# Reading a Nanobody Interface Through Its Mutants

The target is an IS110-like transposase N-terminal domain-containing protein from Actinomycetes: MFYVGIDVHRKRSQVAVIDQDGQVLANRNVPNGVEPILKVIGGLPPGTPAASGAAYGTSWLVELLEDYGFAPHLVHPSRCKVIASARLKNDKAGAAILGQLLRADLLPEA

The starting binder is a nanobody, numbered sequentially along its chain: QVQLQESGGGLVQAGGSLRLSCAASGGTDSIDQMGWFRQAPGKEREFVAASLWEADKTYYADSVRGRFTISRDNAKNTVYLEMNSLKPEDTAVYYCAAREGFSPRYSRPSEYDFWGQGTQVTVSS

This is the structural model for those sequences.
């Protein structure tokens, strides 16, 4: 079982892949877009859950995830102090915490 | 484009050891997973070992577990396969492979996008 955390920024996204034990298997910064994101997550099984922030202008990511068989889970980062703090720390931490909370079934979904 | 170059193959007696190297160049920032495969005459290419770039996680085929060790030197963009207690059955062309992103199907050659040209390992009885 794998879990994806995607922290979308203006031009780029941070993408983390986490296994069932919480180990981070990949955590890469990529340009926004279908192909760059799929290069990181495209090898994962259908139905793999993927967490991302619920923000204006991110519908393209939800469509990408659904089109390629992922299960999107959206969260407002401001509703969770842990997410907000990790995002302020650095990009890798922001993407990883989304995936970790998803793995733990603790993601405060919008 | 990522380019892979193997070295370290050769002839060795059964029970001996060899260390294979795979140097990666060109766009290596995008590589998350590397592996070793081998192909004996008349057989399909088979999985030997794989290593992740982000995590300290390694995978081995059952036939080599305990005898072979995959390792990496990130500063040199190089992956190694240390082969000990070699058997005649280990005779094959060994190929280095790499992919962008992680795949749980690490033993399938079709999951890897970049391949070296191979290095011959021959184990005499």
């Amino acid at each position: 079982m794998f879990y994806v955390g995607i922290d979308v920024h203006r031009k780029r996204s941070q993408v983390a892949v986490i296994d069932q034990d919480g180990q981070v298997l990949a955590n890469r910064n990529v340009p926004n877009g279908v192909e760059p994101i799929l290069k990181v997550i495209g090898g994962l099984p259908p139905g793999t859950p993927a967490a991302s922030g619920a923000a204006y202008g991110t519908s393209w990511l939800v469509e990408l995830l659904e089109d390629y068989g992922f299960a999107p889970h959206l969260v407002h980062p401001s509703r969770c102090k842990v997410i907000a703090s990790a995002r302020l720390k650095n990009d890798k931490a922001g993407a990883a915490i989304l995936g970790q909370l998803l793995r733990a079934d603790l993601l405060p979904e919008a | 484009q990522v380019q892979l170059q193997e070295s370290g193959g050769g002839l060795v007696q059964a029970g001996g050891s060899l260390r294979l190297s795979c140097a990666a160049s060109g766009g290596t920032d995008s590589i998350d997973q590397m592996g070793w495969f081998r192909q004996a005459p008349g057989k399909e290419r088979e999985f030997v070992a794989a290593s992740l770039w982000e995590a300290d996680k390694t995978y081995y085929a059952d036939s080599v577990r305990g005898r072979f060790t995959i390792s990496r030197d990130n500063a040199k963009n190089t992956v190694y396969l240390e082969m000990n207690s070699l058997k005649p059955e280990d005779t094959a062309v060994y190929y280095c492979a790499a992919r962008e992103g992680f795949s749980p199907r690490y033993s399938r050659p079709s999951e890897y996008d970049f391949w070296g040209q191979g290095t011959q390992v021959t184990v005499s009885s």

The site combines the target's strand residues Phe2, Leu25 and Ala26, a helix bearing Lys39, and loop residues including Gln23 and Gly43 through Pro45. The binder's CDR2 lies along Gln23 to Ala26, while CDR3 reaches Phe2, the helix and the loop after it. Salt bridges join binder Asp32, Lys57 and Glu100 to target Arg28, Asp19 and Lys39, respectively.

Every structure and outcome here is a model's prediction, unverified by experiment. Each mutant is compared with the parent, meaning the best design so far.

## Phenylalanine in place of Pro104

The binder's Pro104, in CDR3, rests against the target's Phe2 and Pro45. Does phenylalanine here sacrifice binding strength?

No, predicted strength improves, and this mutant becomes the parent. Phe104 keeps both contacts, adds target Leu44 and forms a backbone hydrogen bond with Gly43. Binder Asp32 gains contact with Ala26, while Gly101 and Arg105 lose hydrogen bonds to the target. The gain may reflect fuller nonpolar contact and the backbone NH that proline lacks.

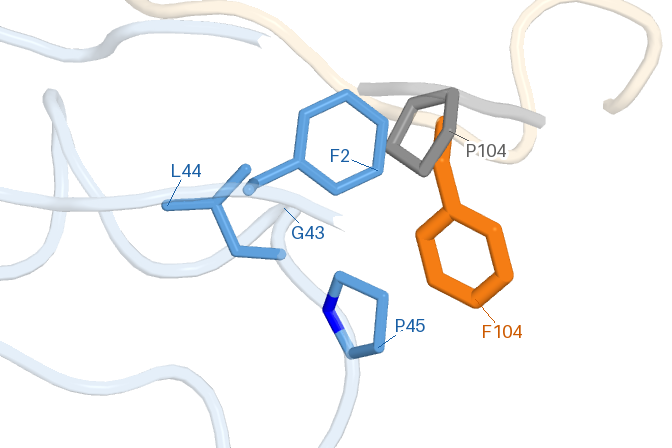
Phenylalanine (orange) in place of Pro104 (gray), with target Phe2, Gly43, Leu44 and Pro45 in blue. Throughout, dashed lines are the polar contacts of just the one model drawn; only those that persist from model to model count as bonds in the text.

## Alanine in place of Pro109

The binder's Pro109, further along CDR3, has no lasting contact with the target. Should we prioritize alanine here when choosing binders to make?

There is no particular reason to: predicted binding is about the same, and the parent stays. Ala109 also stands clear, and binder Asp32 loses its contact with Ala26. The loop apparently does not need this proline's rigidity.

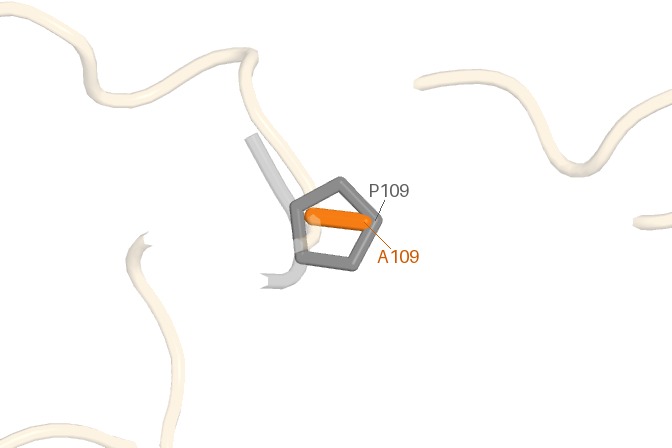
Alanine in place of Pro109, with no target residue near enough to draw.

## Alanine in place of Ser30

In CDR1, the binder's Ser30 only grazes target Arg28. Does binding survive alanine here intact?

Yes, essentially intact in the model, and we keep the parent. Ala30 grazes Arg28 too, suggesting that the hydroxyl contributes little. Binder Glu100 loses its salt bridge with Lys39 at no evident cost.

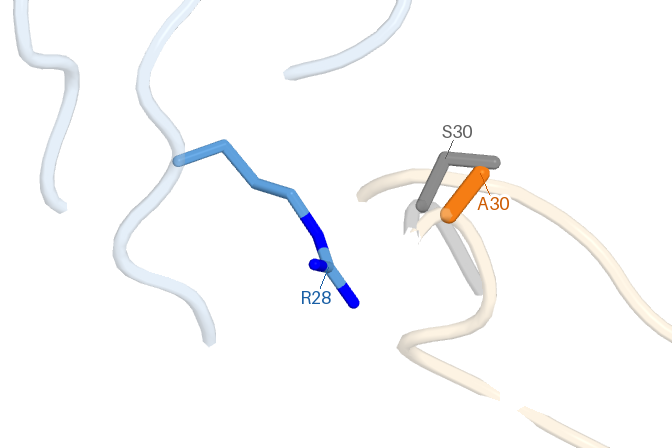
Alanine in place of Ser30, beside target Arg28.

## Methionine in place of Phe104

The binder's Phe104 lies against target Phe2, Leu44 and Pro45 and hydrogen-bonds to Gly43. Should we worry that methionine might wreck binding?

Yes, binding is predicted to worsen greatly, so Phe104 stays. The model cannot place this mutant with confidence, leaving no contacts to interpret. Being nonpolar is apparently not enough, and methionine's flexibility may be a liability.

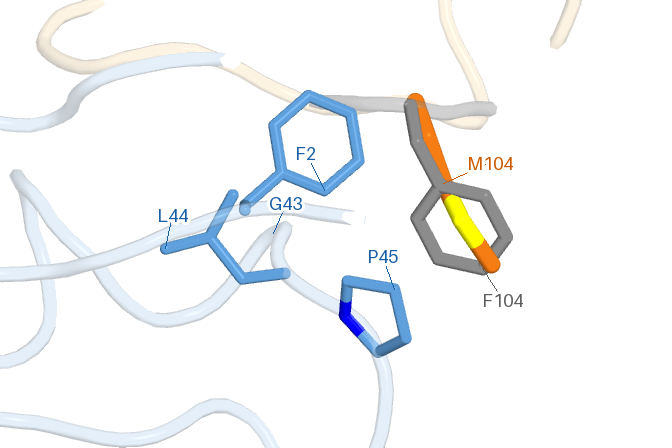
Methionine in place of Phe104, near target Phe2, Gly43, Leu44 and Pro45.

## Arginine in place of Ile31 and valine in place of Phe104

The binder's Ile31, in CDR1, makes a backbone hydrogen bond to target Arg28, while Phe104 covers Phe2, Leu44 and Pro45. Is binding diminished with arginine at 31 and valine at 104?

No, it is predicted to be enhanced, and both substitutions enter the parent. Arg31 makes no consistent contact. Val104 gives up Leu44 but keeps Phe2, Pro45 and the Gly43 hydrogen bond.

Elsewhere, binder Thr28 gains a backbone hydrogen bond to target Arg28, and Arg99 bonds to the backbone of Lys39. Binder Glu100 trades Lys39, salt bridge included, for Val40, and Lys57 loses contact with Gln23. The loops seem to settle differently, but we cannot credit either substitution alone.

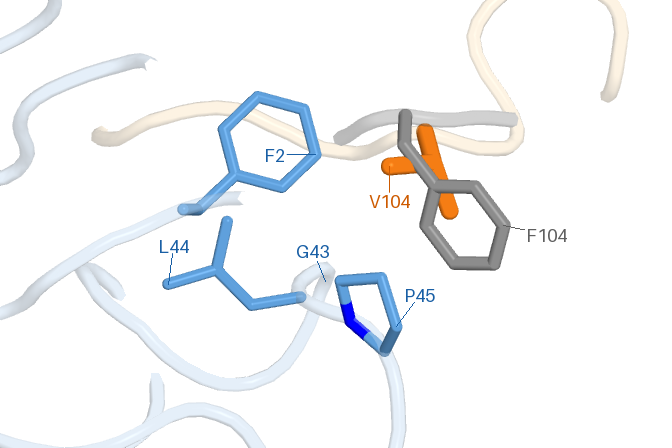
Valine in place of Phe104, near target Phe2, Gly43, Leu44 and Pro45.

## Proline in place of Ser103

The binder's Ser103, in CDR3, nestles against target Gly43. Would we expect proline here to keep, gain or lose binding?

It is likely to lose a great deal, and the parent stands. No reliable arrangement of the complex emerges. Proline restricts the backbone and removes both an NH and a hydroxyl, which this close approach may not tolerate.

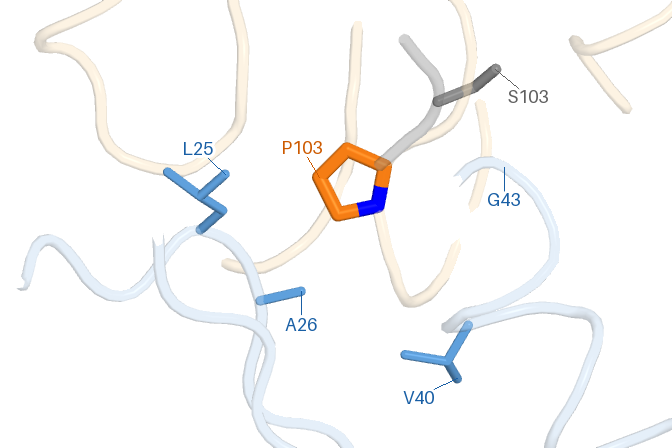
Proline in place of Ser103, laid onto the parent's pose near target Leu25, Ala26, Val40 and Gly43.

## Isoleucine in place of Glu111

The binder's Glu111, in CDR3, just brushes target Gly43. Does isoleucine here sacrifice binding strength?

Yes, predicted strength falls, so Glu111 stays. Ile111 makes no lasting contact, although binder Phe102 gains contact with Leu44 and a backbone hydrogen bond with Val40. These contacts do not explain the loss.

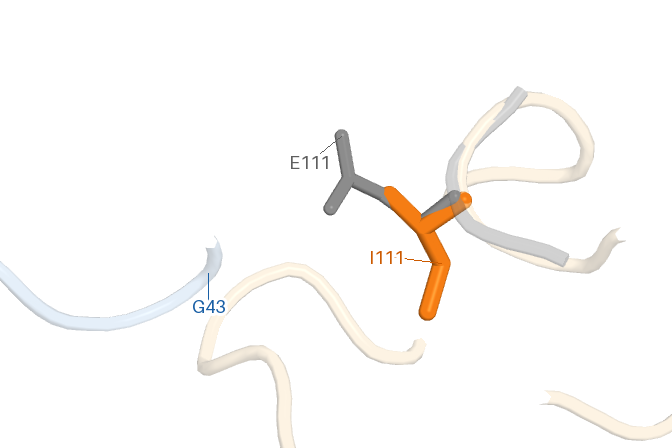
Isoleucine in place of Glu111, near target Gly43.

## Glycine in place of Ala55

In CDR2, the binder's Ala55 sits against target Gln23. Should we prioritize the glycine mutant?

No, deprioritize it: predicted binding falls steeply, and we keep alanine. Gly55 hardly reaches Gln23. Removing the methyl group probably costs both a close contact and some of the loop's stiffness.

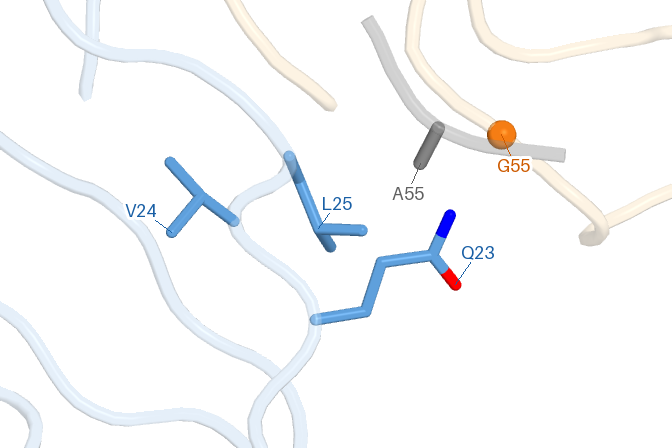
Glycine in place of Ala55, beside target Gln23, Val24 and Leu25.

## Tyrosine in place of Ser103

We return to the binder's Ser103 and its contact with target Gly43. Does binding survive tyrosine here intact?

No, it weakens sharply in the model, which finds no trustworthy placement, and serine stays. A large ring may simply not fit. Together with the proline mutant, this suggests a need for a small residue that leaves the backbone unconstrained.

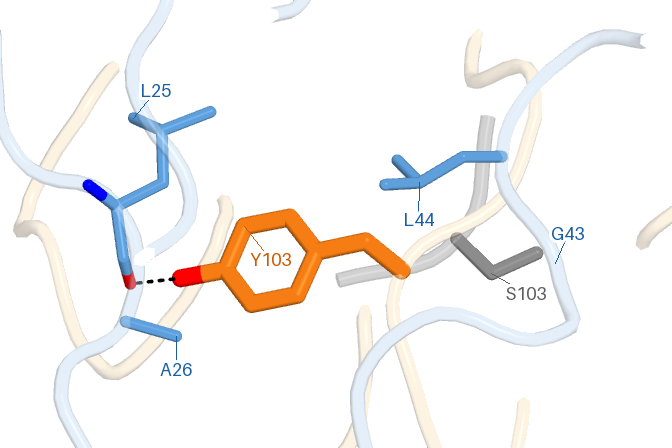
Tyrosine in place of Ser103, near target Leu25, Ala26, Gly43 and Leu44.

## Aspartate in place of Val104

The binder's Val104 touches target Phe2 and Pro45 and bonds to the Gly43 backbone. Is there reason to fear that aspartate might wreck binding?

Binding is indeed predicted to worsen, and valine stays. Asp104 preserves all those contacts, while binder Phe102 adds Leu44 and a backbone hydrogen bond with Val40, and Arg105 reaches Gly43. The likely cost is holding a charge against a nonpolar surface, where it sheds water without finding a partner.

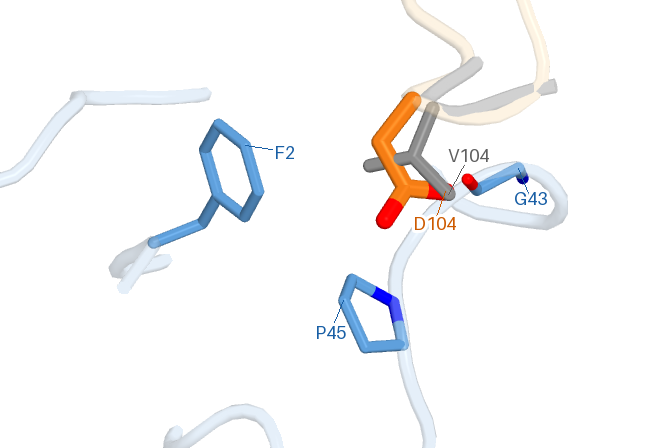
Aspartate in place of Val104, near target Phe2, Gly43 and Pro45.

## Valine in place of Leu52

In CDR2, the binder's Leu52 leans on target Leu25. Is binding diminished in the valine mutant?

No, the model has it enhanced, and this mutant becomes the parent. Val52 retains Leu25, while backbone hydrogen bonds appear from binder Asp56 to Gln23 and between Phe102 and Val40. A shorter nonpolar side chain may let the loops settle closer.

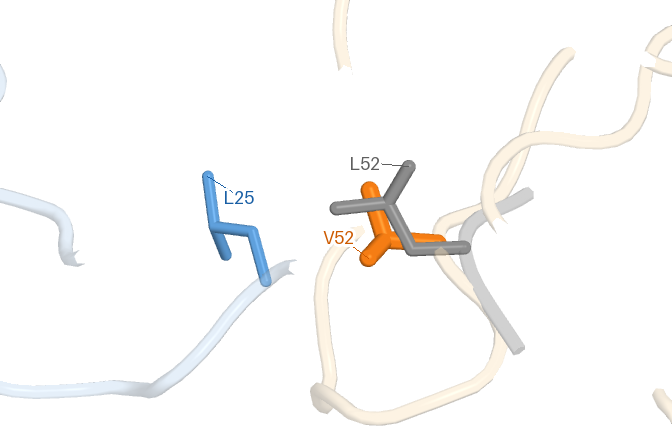
Valine in place of Leu52, beside target Leu25.

## Leucine in place of Arg99

The binder's Arg99, in CDR3, hydrogen-bonds to the backbone of target Lys39. Is the leucine mutant expected to keep, gain or lose binding?

It is expected to lose heavily, so arginine stays. Leu99 scarcely touches Lys39, and the hydrogen bonds from binder Thr28 and Asp56 disappear. Binder Glu100 leaves Val40 for a salt bridge with Arg28, and Phe102 reaches Val17. Arginine's long, hydrogen-bonding side chain probably anchors CDR3 to the helix as leucine cannot.

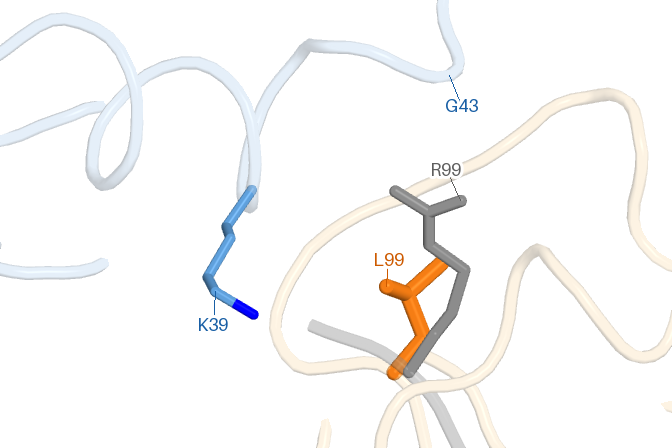
Leucine in place of Arg99, near target Lys39 and Gly43.

## Glutamate in place of Val52

The binder's Val52 sits against target Leu25. Does glutamate here sacrifice binding strength?

Yes, much of the predicted strength is sacrificed, and valine stays. Glu52 only skims Leu25, and binder Lys57 loses that contact, though Phe102 gains Leu44. Unlike leucine or valine, a carboxylate is presumably a poor partner for this greasy surface.

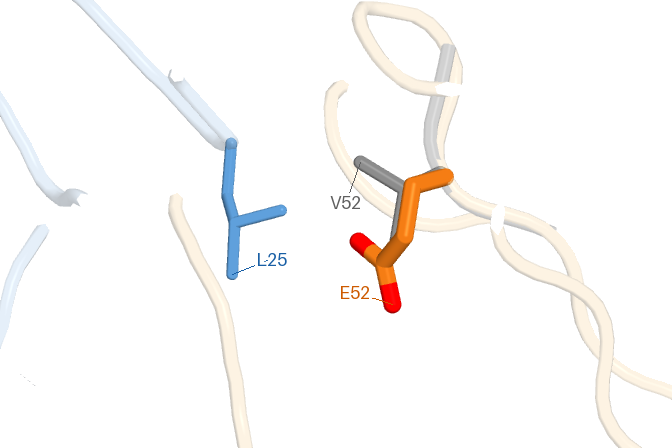
Glutamate in place of Val52, beside target Leu25.

## Threonine in place of Gly101

The binder's Gly101, in CDR3, lightly touches target Ala26, Lys39 and Val40. Does threonine here deserve priority?

No, predicted binding drops drastically, and glycine stays. The model reaches no dependable structure for the complex. A branched side chain may crowd the gap between strand and helix, or forbid a backbone shape that glycine allows.

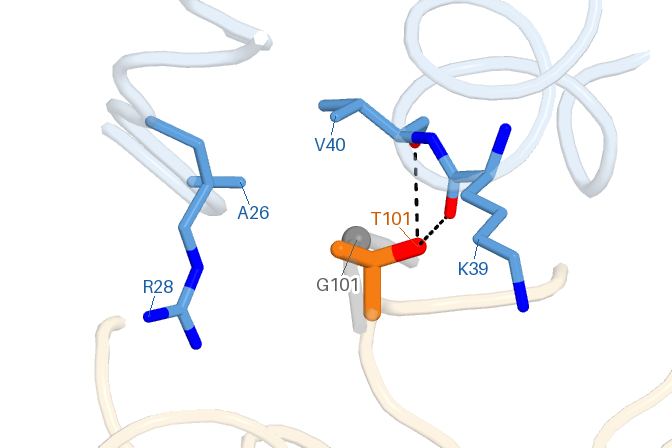
Threonine in place of Gly101, near target Ala26, Arg28, Lys39 and Val40.

## Tyrosine in place of Phe102

The binder's Phe102, in CDR3, presses on target Phe2 and Leu25 and shares a backbone hydrogen bond with Val40. Does binding survive tyrosine intact?

Yes, predicted binding is about the same, and we keep the parent. Tyr102 retains these contacts and adds Leu44. The ring seems to do the work, with the hydroxyl merely tolerated.

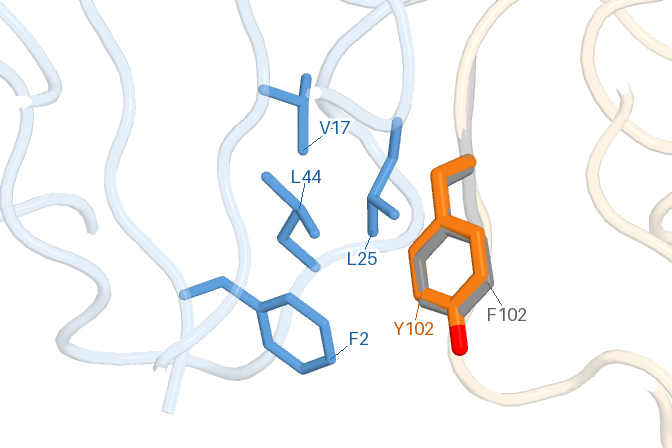
Tyrosine in place of Phe102, among target Phe2, Val17, Leu25 and Leu44.

## Serine in place of Phe102

The same binder ring spans target Phe2 and Leu25. Should we worry that serine might wreck binding?

Yes, binding is predicted to be far worse, and phenylalanine stays. The model cannot dock this mutant convincingly. Since tyrosine is tolerated, the likely cause is the loss of the large ring that covers this nonpolar patch.

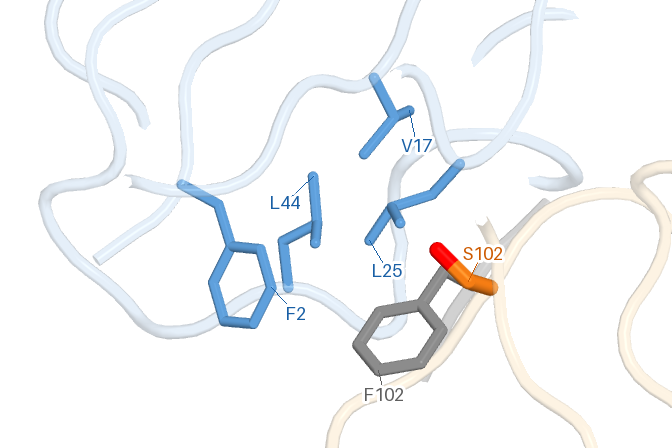
Serine in place of Phe102, laid onto the parent's pose among target Phe2, Val17, Leu25 and Leu44.

## What this target wants from a binder

The best design carries arginine in place of Ile31, valine in place of Leu52 and valine in place of Pro104: QVQLQESGGGLVQAGGSLRLSCAASGGTDSRDQMGWFRQAPGKEREFVAASVWEADKTYYADSVRGRFTISRDNAKNTVYLEMNSLKPEDTAVYYCAAREGFSVRYSRPSEYDFWGQGTQVTVSS

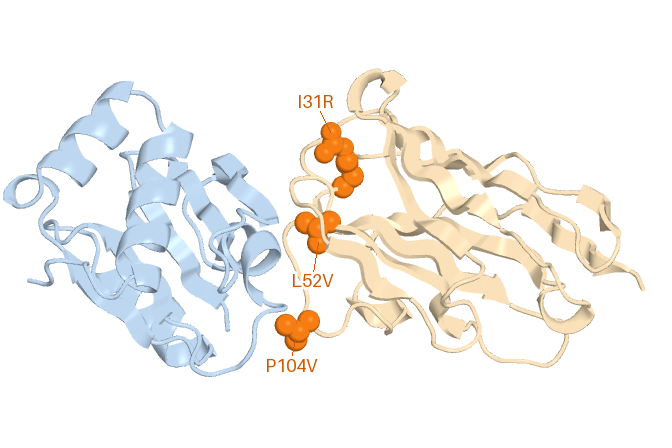
The final complex, with the target pale blue, the binder pale orange and side chains that differ from the start as orange spheres.

Its modelled interface is confident, and its predicted binding is far better than the starting design's.

In CDR3, the predictions favor an aromatic ring at binder position 102 over target Phe2 and Leu25, flanked by small Gly101 and Ser103. They favor Arg99 reaching the Lys39 backbone, and valine or phenylalanine at 104 against Phe2 and Pro45. Backbone hydrogen bonds to target Val40 and Gly43 accompany this packing.

In CDR2, they favor a compact nonpolar residue at 52 against target Leu25, and alanine at 55 against Gln23. Binder Asp32 and Lys57 keep their salt bridges to target Arg28 and Asp19, though neither is tested by substitution. Binder Arg31 ends up near the like charge of Arg28, and its own value is unresolved. Positions 30 and 109 tolerate alanine.

The predictions argue against acidic residues at 52 or 104, methionine at 104, added bulk or rigidity at 101 and 103, glycine at 55, and removing the ring at 102. They also disfavor nonpolar replacements for Arg99 or Glu111.